# Side-chain changes in a nanobody against a DUF1844 protein

The target is a DUF1844 domain-containing protein from Nitrospirota.

Target sequence: MAESDAAHQAPAFPVTFSSFVISLGSSSLMLMGEKLDPQQQAVPVNLPQAKEIIDLLSVLEEKTKGNLTSEEQTVLRDMLYALRMKYVSLSSGK

Starting nanobody, numbered sequentially rather than by an antibody scheme: QVQLVESGGGVVQAGGSLRLSCAASGSGFIIPRMAWYRQAPGNVRRLVAAISQSGGSTNYEDSVRGRFTISRDNAENTVSLQMNSLKPEDTAIYYCNVKVIDFAEGKRGDSWGQGTQVTVSS

The two are predicted to dock like this:
């Protein structure tokens, strides 16, 4: 029942830069058709919205330049690469 | 959670070649880095070769540079190590390693294969 599902909403994770980037990245991947949890209901593909998240992360990369730990920089760079490659694949390989 | 399956090890004469393969399967992650490590008897596990997601950033241990080639197939999530001109000192257990970004845990993670024996006889 819907009340039971709402009661199972997990509390927000502690916010770190890396977990924030990973959260945004997972949202973009789901909008590009990735099924990140096998039990999760599929969301409709929405390439324009997925690209908006990629653009947001790109703005964050520029605005945080010189201000990230090595770990944070690696997570952001790796995530952006994965998202951009998925996006290009879907937008050109159709 | 990523699952790794290694193959391609075995016994070969010095000067010969082997190709190691490791396929990563599962869901809920991306794999920014794949690598091969090796461990000879009585020694620590050491990096042999690593490759980035783009394939344009590779790193090799000095002793294998020019003889080993690492490659990856992102569509199959497979990393391979072509080992040419093998020497007895290349004898070791070779381990597949992947660095992941795990969406369920919201952080980076690390995963290892069970290892495959490579033996180079003189």
């Amino acid at each position: 029942m819907a009340e039971s599902d709402a009661a199972h909403q997990a509390p927000a994770f502690p916010v770190t830069f890396s977990s924030f980037v990973i959260s945004l990245g997972s949202s973009s991947l789901m909008l590009m058709g990735e099924k990140l949890d096998p039990q999760q209901q599929a969301v409709p593909v929405n390439l324009p919205q997925a690209k908006e998240i990629i653009d947001l992360l790109s703005v964050l990369e520029e605005k945080t330049k010189g201000n990230l730990t090595s770990e944070e920089q690696t997570v952001l760079r790796d995530m952006l690469y994965a998202l951009r490659m998925k996006y290009v694949s879907l937008s050109s390989g159709k | 959670q990523v699952q790794l399956v290694e193959s391609g090890g075995g016994v070969v004469q010095a000067g010969g070649s082997l190709r190691l393969s490791c396929a990563a399967s599962g869901s809920g992650f991306i794999i920014p880095r794949m690598a091969w490590y090796r461990q000879a008897p009585g020694n620590v596990r050491r990096l042999v070769a690593a490759i980035s997601q783009s394939g344009g950033s590779t790193n090799y241990e000095d002793s294998v540079r020019g003889r080993f080639t690492i490659s990856r197939d992102n569509a199959e999530n497979t990393v391979s190590l072509q080992m040419n001109s093998l020497k007895p000192e290349d004898t070791a257990i070779y381990y597949c390693n992947v660095k992941v970004i795990d969406f369920a845990e919201g952080k980076r993670g690390d995963s290892w294969g069970q290892g495959t024996q490579v033996t180079v006889s003189s």

All structures and binding effects described here are computed predictions, and none has been measured.

## The three CDR loops

The first step changes the nanobody's glutamine 53 to tyrosine in CDR2 and alanine 104 to leucine in CDR3. The starting design has no reliable placement on the target, so neither residue has assignable contacts. The variant is expected to be a weaker binder. Its placement is also uncertain, leaving the result unexplained, and the starting design remains the current lead.

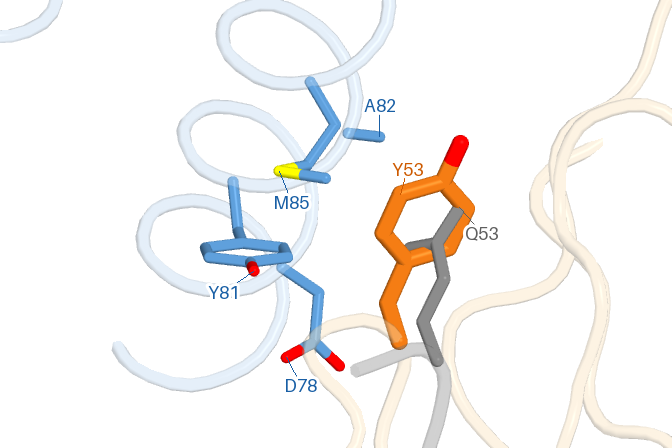
Glutamine 53 to tyrosine, with the old side chain in gray, the new one in orange, and target Asp78, Tyr81, Ala82 and Met85 in blue. In every panel, a dashed line is a polar contact in that particular model; a bond that most other predictions lack is treated as absent in the text.

Next come glycine 28 to glutamate in CDR1 and phenylalanine 103 to tryptophan in CDR3, again with no known contacts beforehand. A weaker binder is expected, and both changes are dropped. No dependable complex emerges to show whether the added charge or the larger ring matters.

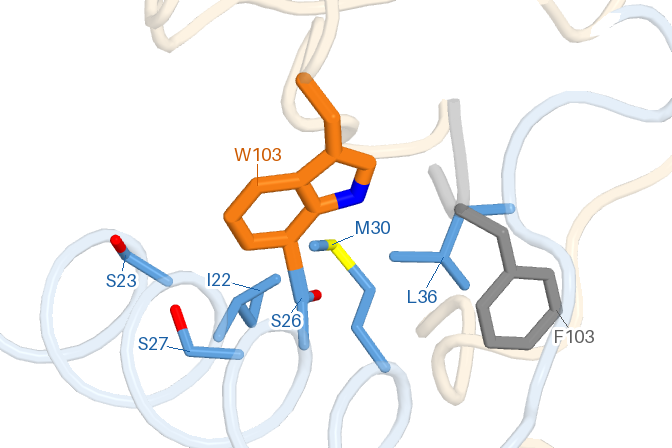
Phenylalanine 103 to tryptophan near target Ile22, Ser26 and Leu36, with the earlier binder superimposed on the variant's pose.

The third step changes only arginine 108 to tyrosine, at a CDR3 position whose partners are likewise undefined. This design is expected to be a stronger binder and becomes the current lead. It adopts a defined pose, with Tyr108 resting against target Thr74 and Val75 and hydrogen bonding to target Asp78. Tyrosine probably suits this stretch of helix because it combines a flat packing surface with a hydroxyl that can donate to a carboxylate.

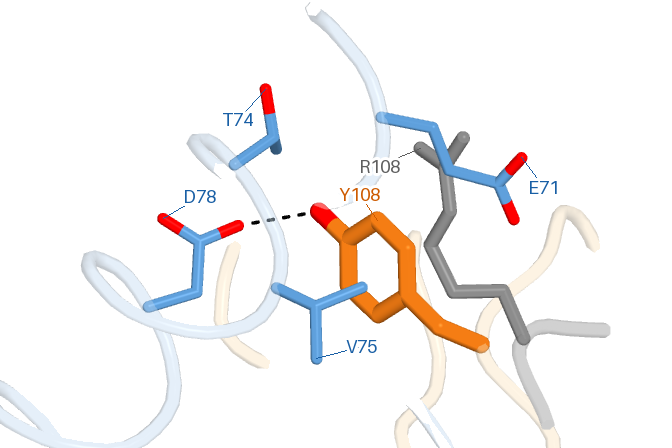
Arginine 108 to tyrosine beside target Thr74, Val75 and Asp78.

## CDR2 and CDR3 against the target helices

Glutamine 53 to methionine is then paired with tyrosine 108 to aspartate. Gln53 lies against target Tyr81, while Tyr108 engages target Thr74, Val75 and Asp78. The result is expected to be a much weaker binder and is set aside. The pose is no longer well defined. Aspartate would remove the ring and bring a negative charge near target Asp78, a plausible cause, although methionine may also contribute.

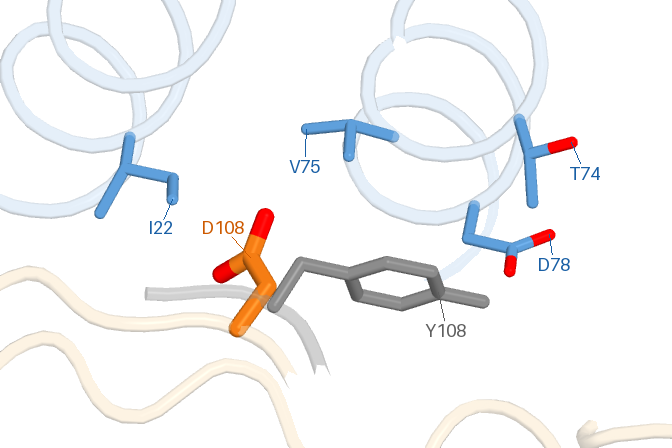
Tyrosine 108 to aspartate, overlaid on the lead's pose near target Thr74, Val75 and Asp78.

The fifth step changes isoleucine 101 to leucine and phenylalanine 103 to alanine, both in CDR3. Ile101 contacts target Ile22, Asp78 and Met79, and Phe103 spreads across target Ile22, Ser26, Leu29, Leu36 and Met79. The expectation is a much weaker binder, so the lead stands. The variant cannot be placed reliably. Alanine's methyl group is probably too small to cover this largely hydrophobic patch, though the two changes are not separated here.

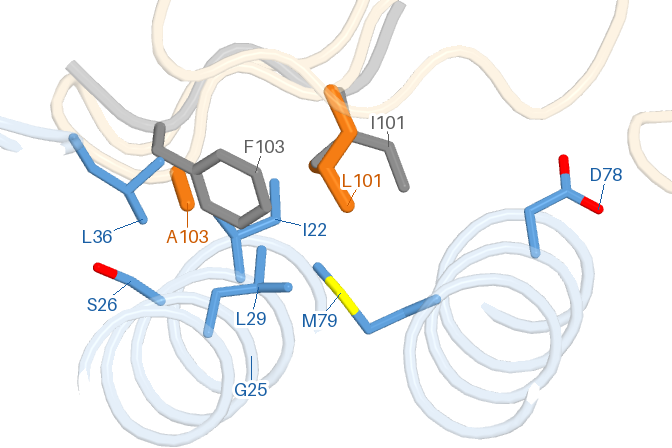
Phenylalanine 103 to alanine and isoleucine 101 to leucine, overlaid on the lead's pose near target Ile22, Leu29, Leu36 and Met79.

Glycine 55 to proline in CDR2 and glycine 109 to glutamate in CDR3 alter two residues that make no persistent contact with the target. Together they are expected to give a stronger binder, and both are carried forward. Pro55 grazes target Tyr81, Glu109 finds no lasting partner, and the nanobody's Ile101 stops packing against target Asp78. These contacts explain little. Replacing flexible glycines may help hold the loops in their bound shape.

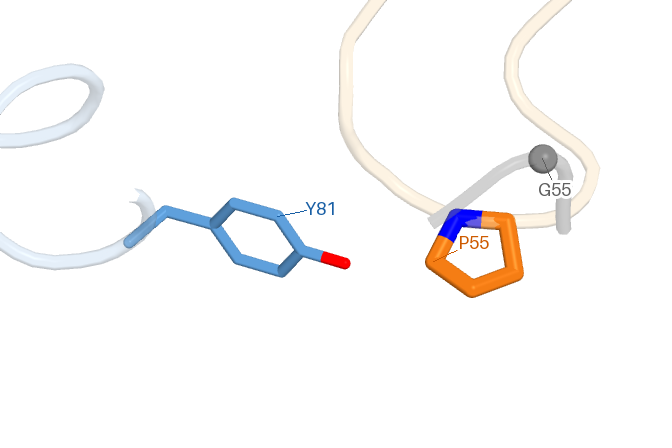
Glycine 55 to proline beside target Tyr81.

The seventh step combines isoleucine 101 to tryptophan, lysine 107 to valine and tyrosine 108 to tryptophan, all in CDR3. In the current lead, Ile101 sits against target Ile22, Val75 and Met79, and Lys107 brushes target Ile22. Tyr108 covers target Thr74 and Val75 and hydrogen bonds to Asp78. This variant is expected to be a much weaker binder and is discarded. It has no settled pose. Tryptophan may be too bulky between the helices at position 101, and at 108 it lacks tyrosine's hydroxyl.

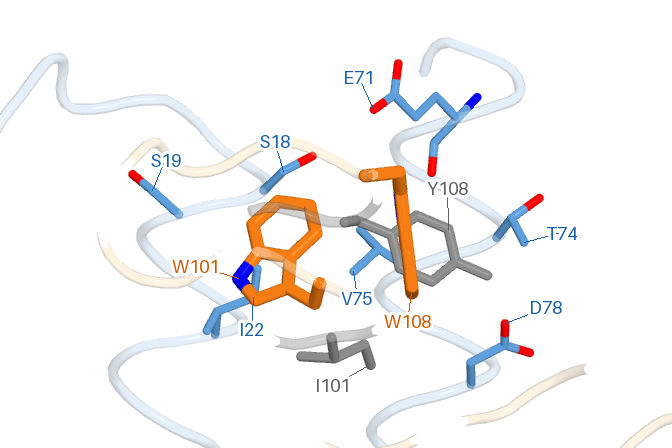
Tyrosine 108 to tryptophan and isoleucine 101 to tryptophan, overlaid on the lead's pose near target Ile22, Val75 and Asp78.

## CDR1 and the target loop around Leu36

Glycine 28 to serine accompanies isoleucine 101 to methionine. Gly28 lightly touches target Leu36, and Ile101 meets target Ile22, Val75 and Met79. A much weaker binder is expected, and neither change is kept. With the placement uncertain, the cause is unclear. CDR1 may need a backbone shape that glycine adopts easily, or flexible methionine may fit less snugly than a branched side chain.

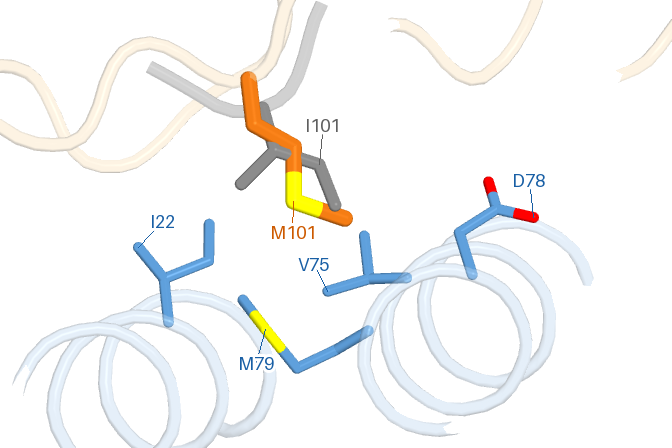
Isoleucine 101 to methionine among target Ile22, Val75, Asp78 and Met79.

The ninth step changes serine 27 to arginine and proline 32 to phenylalanine in CDR1, along with tyrosine 108 to arginine. Ser27 skims target Leu36 and Pro38, Pro32 rests on target Asp78, and Tyr108 engages target Thr74, Val75 and Asp78. The design is expected to be a much weaker binder, leaving the lead in place. No trustworthy pose remains. Undoing the third step probably accounts for some of the loss, while the share of the CDR1 changes is unknown.

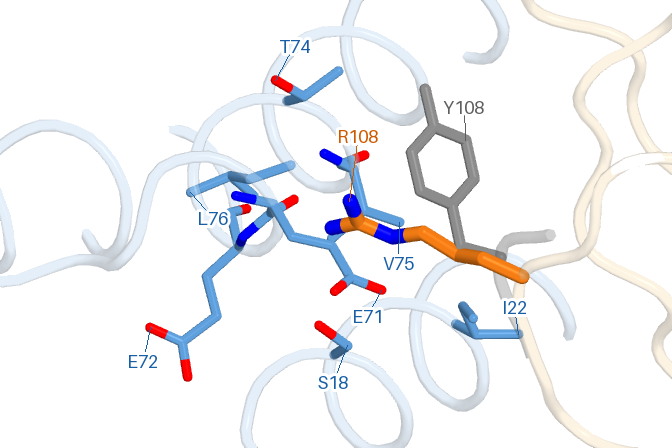
Tyrosine 108 to arginine, overlaid on the lead's pose near target Glu71, Thr74 and Val75.

Glycine 28 to aspartate, glutamine 53 to histidine and isoleucine 101 to alanine then alter all three loops. Gly28 borders target Leu36, Gln53 leans on target Tyr81, and Ile101 contacts target Ile22, Val75 and Met79. This combination is expected to be a much weaker binder and is not retained. Its position on the target is unresolved. Alanine may leave a hydrophobic gap, and the loss of Gly28 or Gln53 could add to the cost.

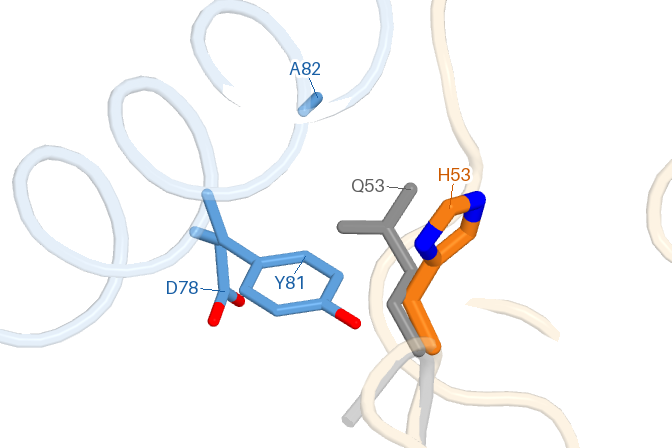
Glutamine 53 to histidine, overlaid on the lead's pose near target Asp78, Tyr81 and Ala82.

## CDR3 at target Asp78 and Ile22

The eleventh step changes tyrosine 108 to asparagine alone, replacing the residue that covers target Thr74 and Val75 and hydrogen bonds to Asp78. The variant is expected to be a much weaker binder, so Tyr108 stays. Asn108 still touches target Val75 but loses both the Thr74 packing and the hydrogen bond. Polarity alone seems insufficient here without the reach and surface of the tyrosine ring.

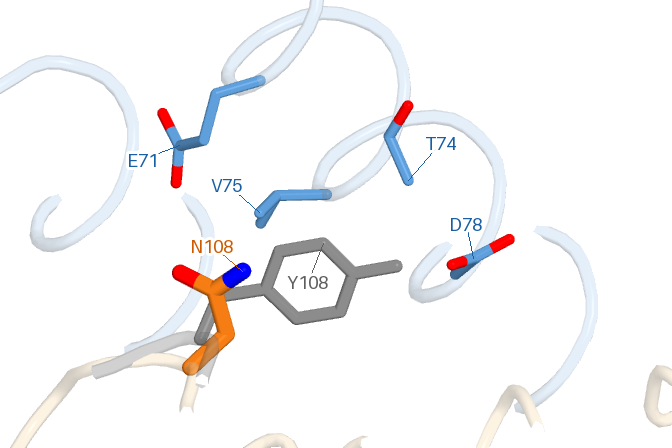
Tyrosine 108 to asparagine beside target Thr74, Val75 and Asp78.

Isoleucine 101 to leucine now comes with phenylalanine 103 to leucine. Ile101 contacts target Ile22, Val75 and Met79, while Phe103 covers target Ile22, Ser26, Leu29, Leu36 and Met79. A stronger binder is expected, and this becomes the current lead. Both leucines lie against target Ile22, and Leu103 also reaches target Leu36. Although their footprint is smaller, Ile30 in CDR1 now packs against target Asp78, Met79 and Ala82, suggesting that a slimmer CDR3 lets CDR1 settle onto the helix. Because the fifth step also included Leu101, its loss more likely reflects Ala103, though the lead has changed in between.

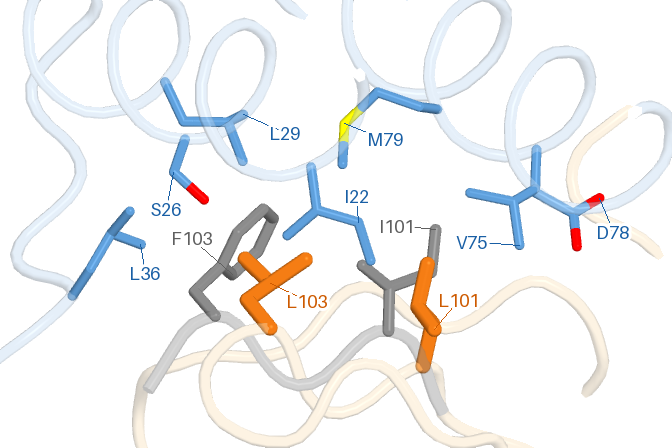
Phenylalanine 103 to leucine and isoleucine 101 to leucine near target Ile22, Leu36 and Met79.

## Target Tyr81 and the rim of the interface

The thirteenth step changes serine 54 to asparagine and proline 55 to isoleucine. In the current lead, both CDR2 residues rest against target Tyr81. The result is expected to be a weaker binder and is dropped. The nanobody takes a different pose, with Asn54 against target Ser23 and Ile55 just reaching it. The compact serine and proline may shape a turn that fits the target's Tyr81 ring better than the larger pair does.

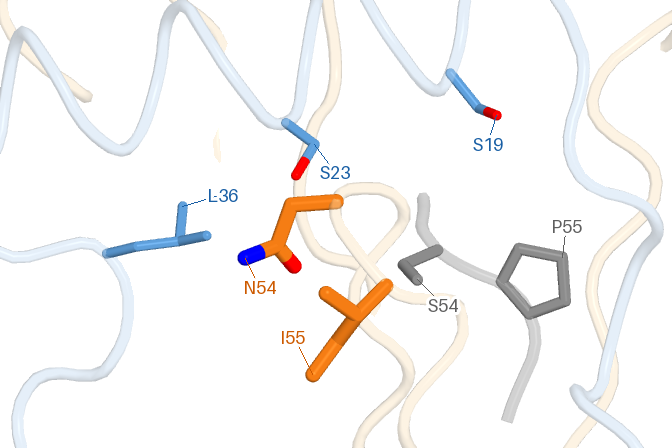
Serine 54 to asparagine and proline 55 to isoleucine near target Ser19, Ser23 and Leu36, with the earlier binder superimposed on the variant's pose.

Aspartate 102 to serine, glutamate 105 to alanine and lysine 107 to arginine affect CDR3 residues that now lack stable target contacts. The expectation is a much weaker binder, and the lead is unchanged. The variant has no dependable placement, and direct contacts do not explain why. An altered loop shape or the removal of negative charge may be involved.

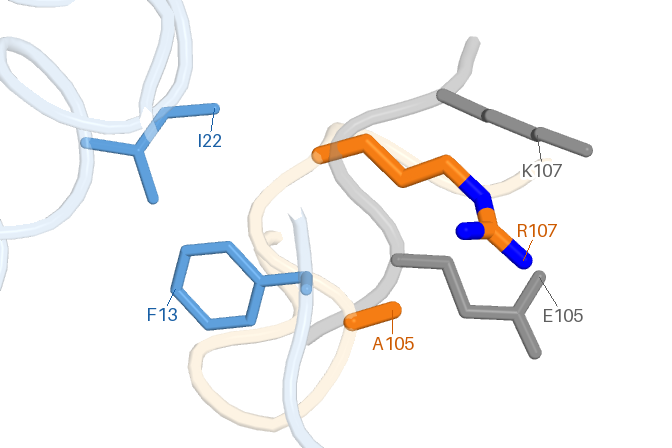
Glutamate 105 to alanine and lysine 107 to arginine, shown with target Phe13 and Ile22.

## The surface between target Met79 and Lys35

The fifteenth step joins serine 27 to aspartate, isoleucine 30 to leucine and leucine 101 to lysine. Ser27 brushes target Lys35, Leu36 and Pro38, Ile30 sits on target Asp78, Met79 and Ala82, and Leu101 meets target Ile22. This design is expected to be a much weaker binder and is set aside. Its pose is poorly defined. Burying lysine's charge beside target Ile22 is a plausible cost, though the different branching at position 30 or the new acid at 27 could also matter.

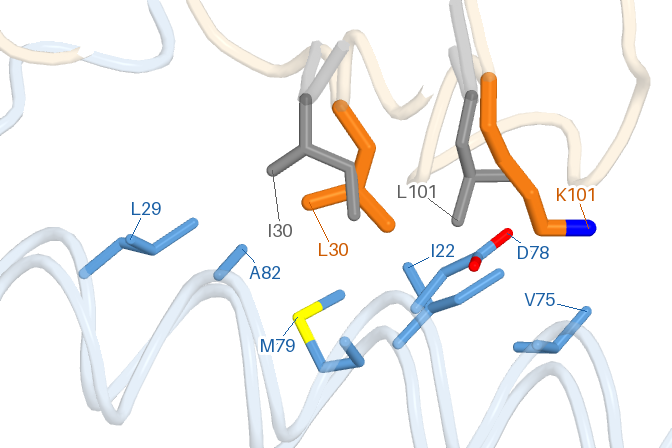
Isoleucine 30 to leucine and leucine 101 to lysine, overlaid on the lead's pose near target Ile22, Asp78, Met79 and Ala82.

Serine 52 to asparagine in CDR2 is then combined with alanine 104 to valine and glutamate 105 to alanine in CDR3. None of the old residues touches the target consistently. The variant is expected to be a stronger binder, and all three changes are kept. Val104 grazes target Leu36, while Asn52 and Ala105 have no steady partners. Elsewhere, the nanobody's Gly28 gains a backbone-to-backbone hydrogen bond with target Lys35, and Gln53 loses its packing against target Ala82. A small adjustment in how the loops sit may underlie the gain, which cannot be assigned to any single change.

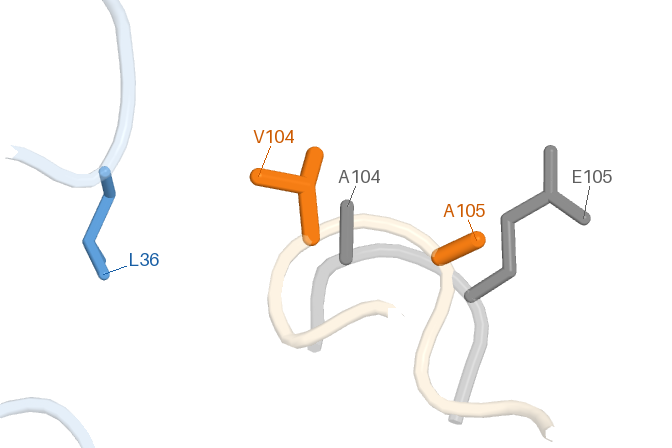
Alanine 104 to valine and glutamate 105 to alanine near target Leu36.

## The whole interface

This last variant is the best overall. Its interface is predicted with confidence, and it is expected to be a much stronger binder than the starting design. The changes carried forward give it Asn52, Pro55, Leu101, Leu103, Val104, Ala105, Tyr108 and Glu109.

Final sequence: QVQLVESGGGVVQAGGSLRLSCAASGSGFIIPRMAWYRQAPGNVRRLVAAINQSPGSTNYEDSVRGRFTISRDNAENTVSLQMNSLKPEDTAIYYCNVKVLDLVAGKYEDSWGQGTQVTVSS

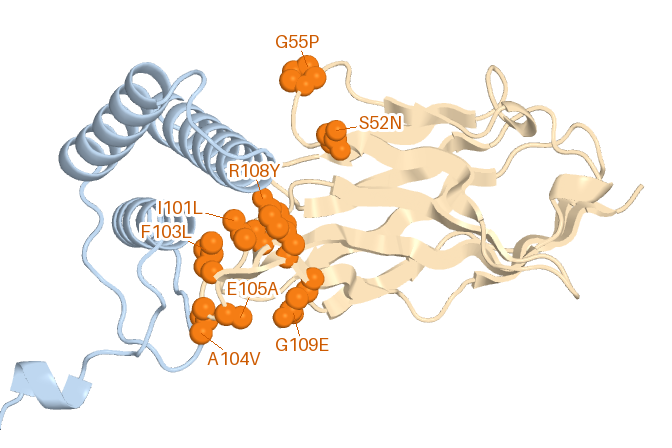
The final complex, with the target in pale blue, the nanobody in pale orange, and side chains that differ from the start as orange spheres.

The predictions most clearly favor tyrosine at nanobody position 108, packed against target Val75 and hydrogen bonded to target Asp78. Single changes place it above both arginine and asparagine. The remaining preferences rest on combined changes and are less certain.

In CDR3, they point to medium-sized, branched hydrophobic side chains at 101 and 103, with leucines covering target Ile22 and Leu36. In CDR1, they favor Gly28 with its backbone bonded to target Lys35, Ile30 on target Asp78, Met79 and Ala82, and Pro32 against target Asp78. In CDR2, Gln53 and the compact Ser54 and Pro55 gather on target Tyr81, with Gln53 also hydrogen bonding to the backbone of target Asp78.

The predictions disfavor designs with short or charged side chains at 108, alanine or tryptophan at 101 or 103, methionine or lysine at 101, larger residues at 54 and 55, or a replacement for Gly28. Loop residues without direct contacts also deserve care, since changing them shifts expected binding in both directions.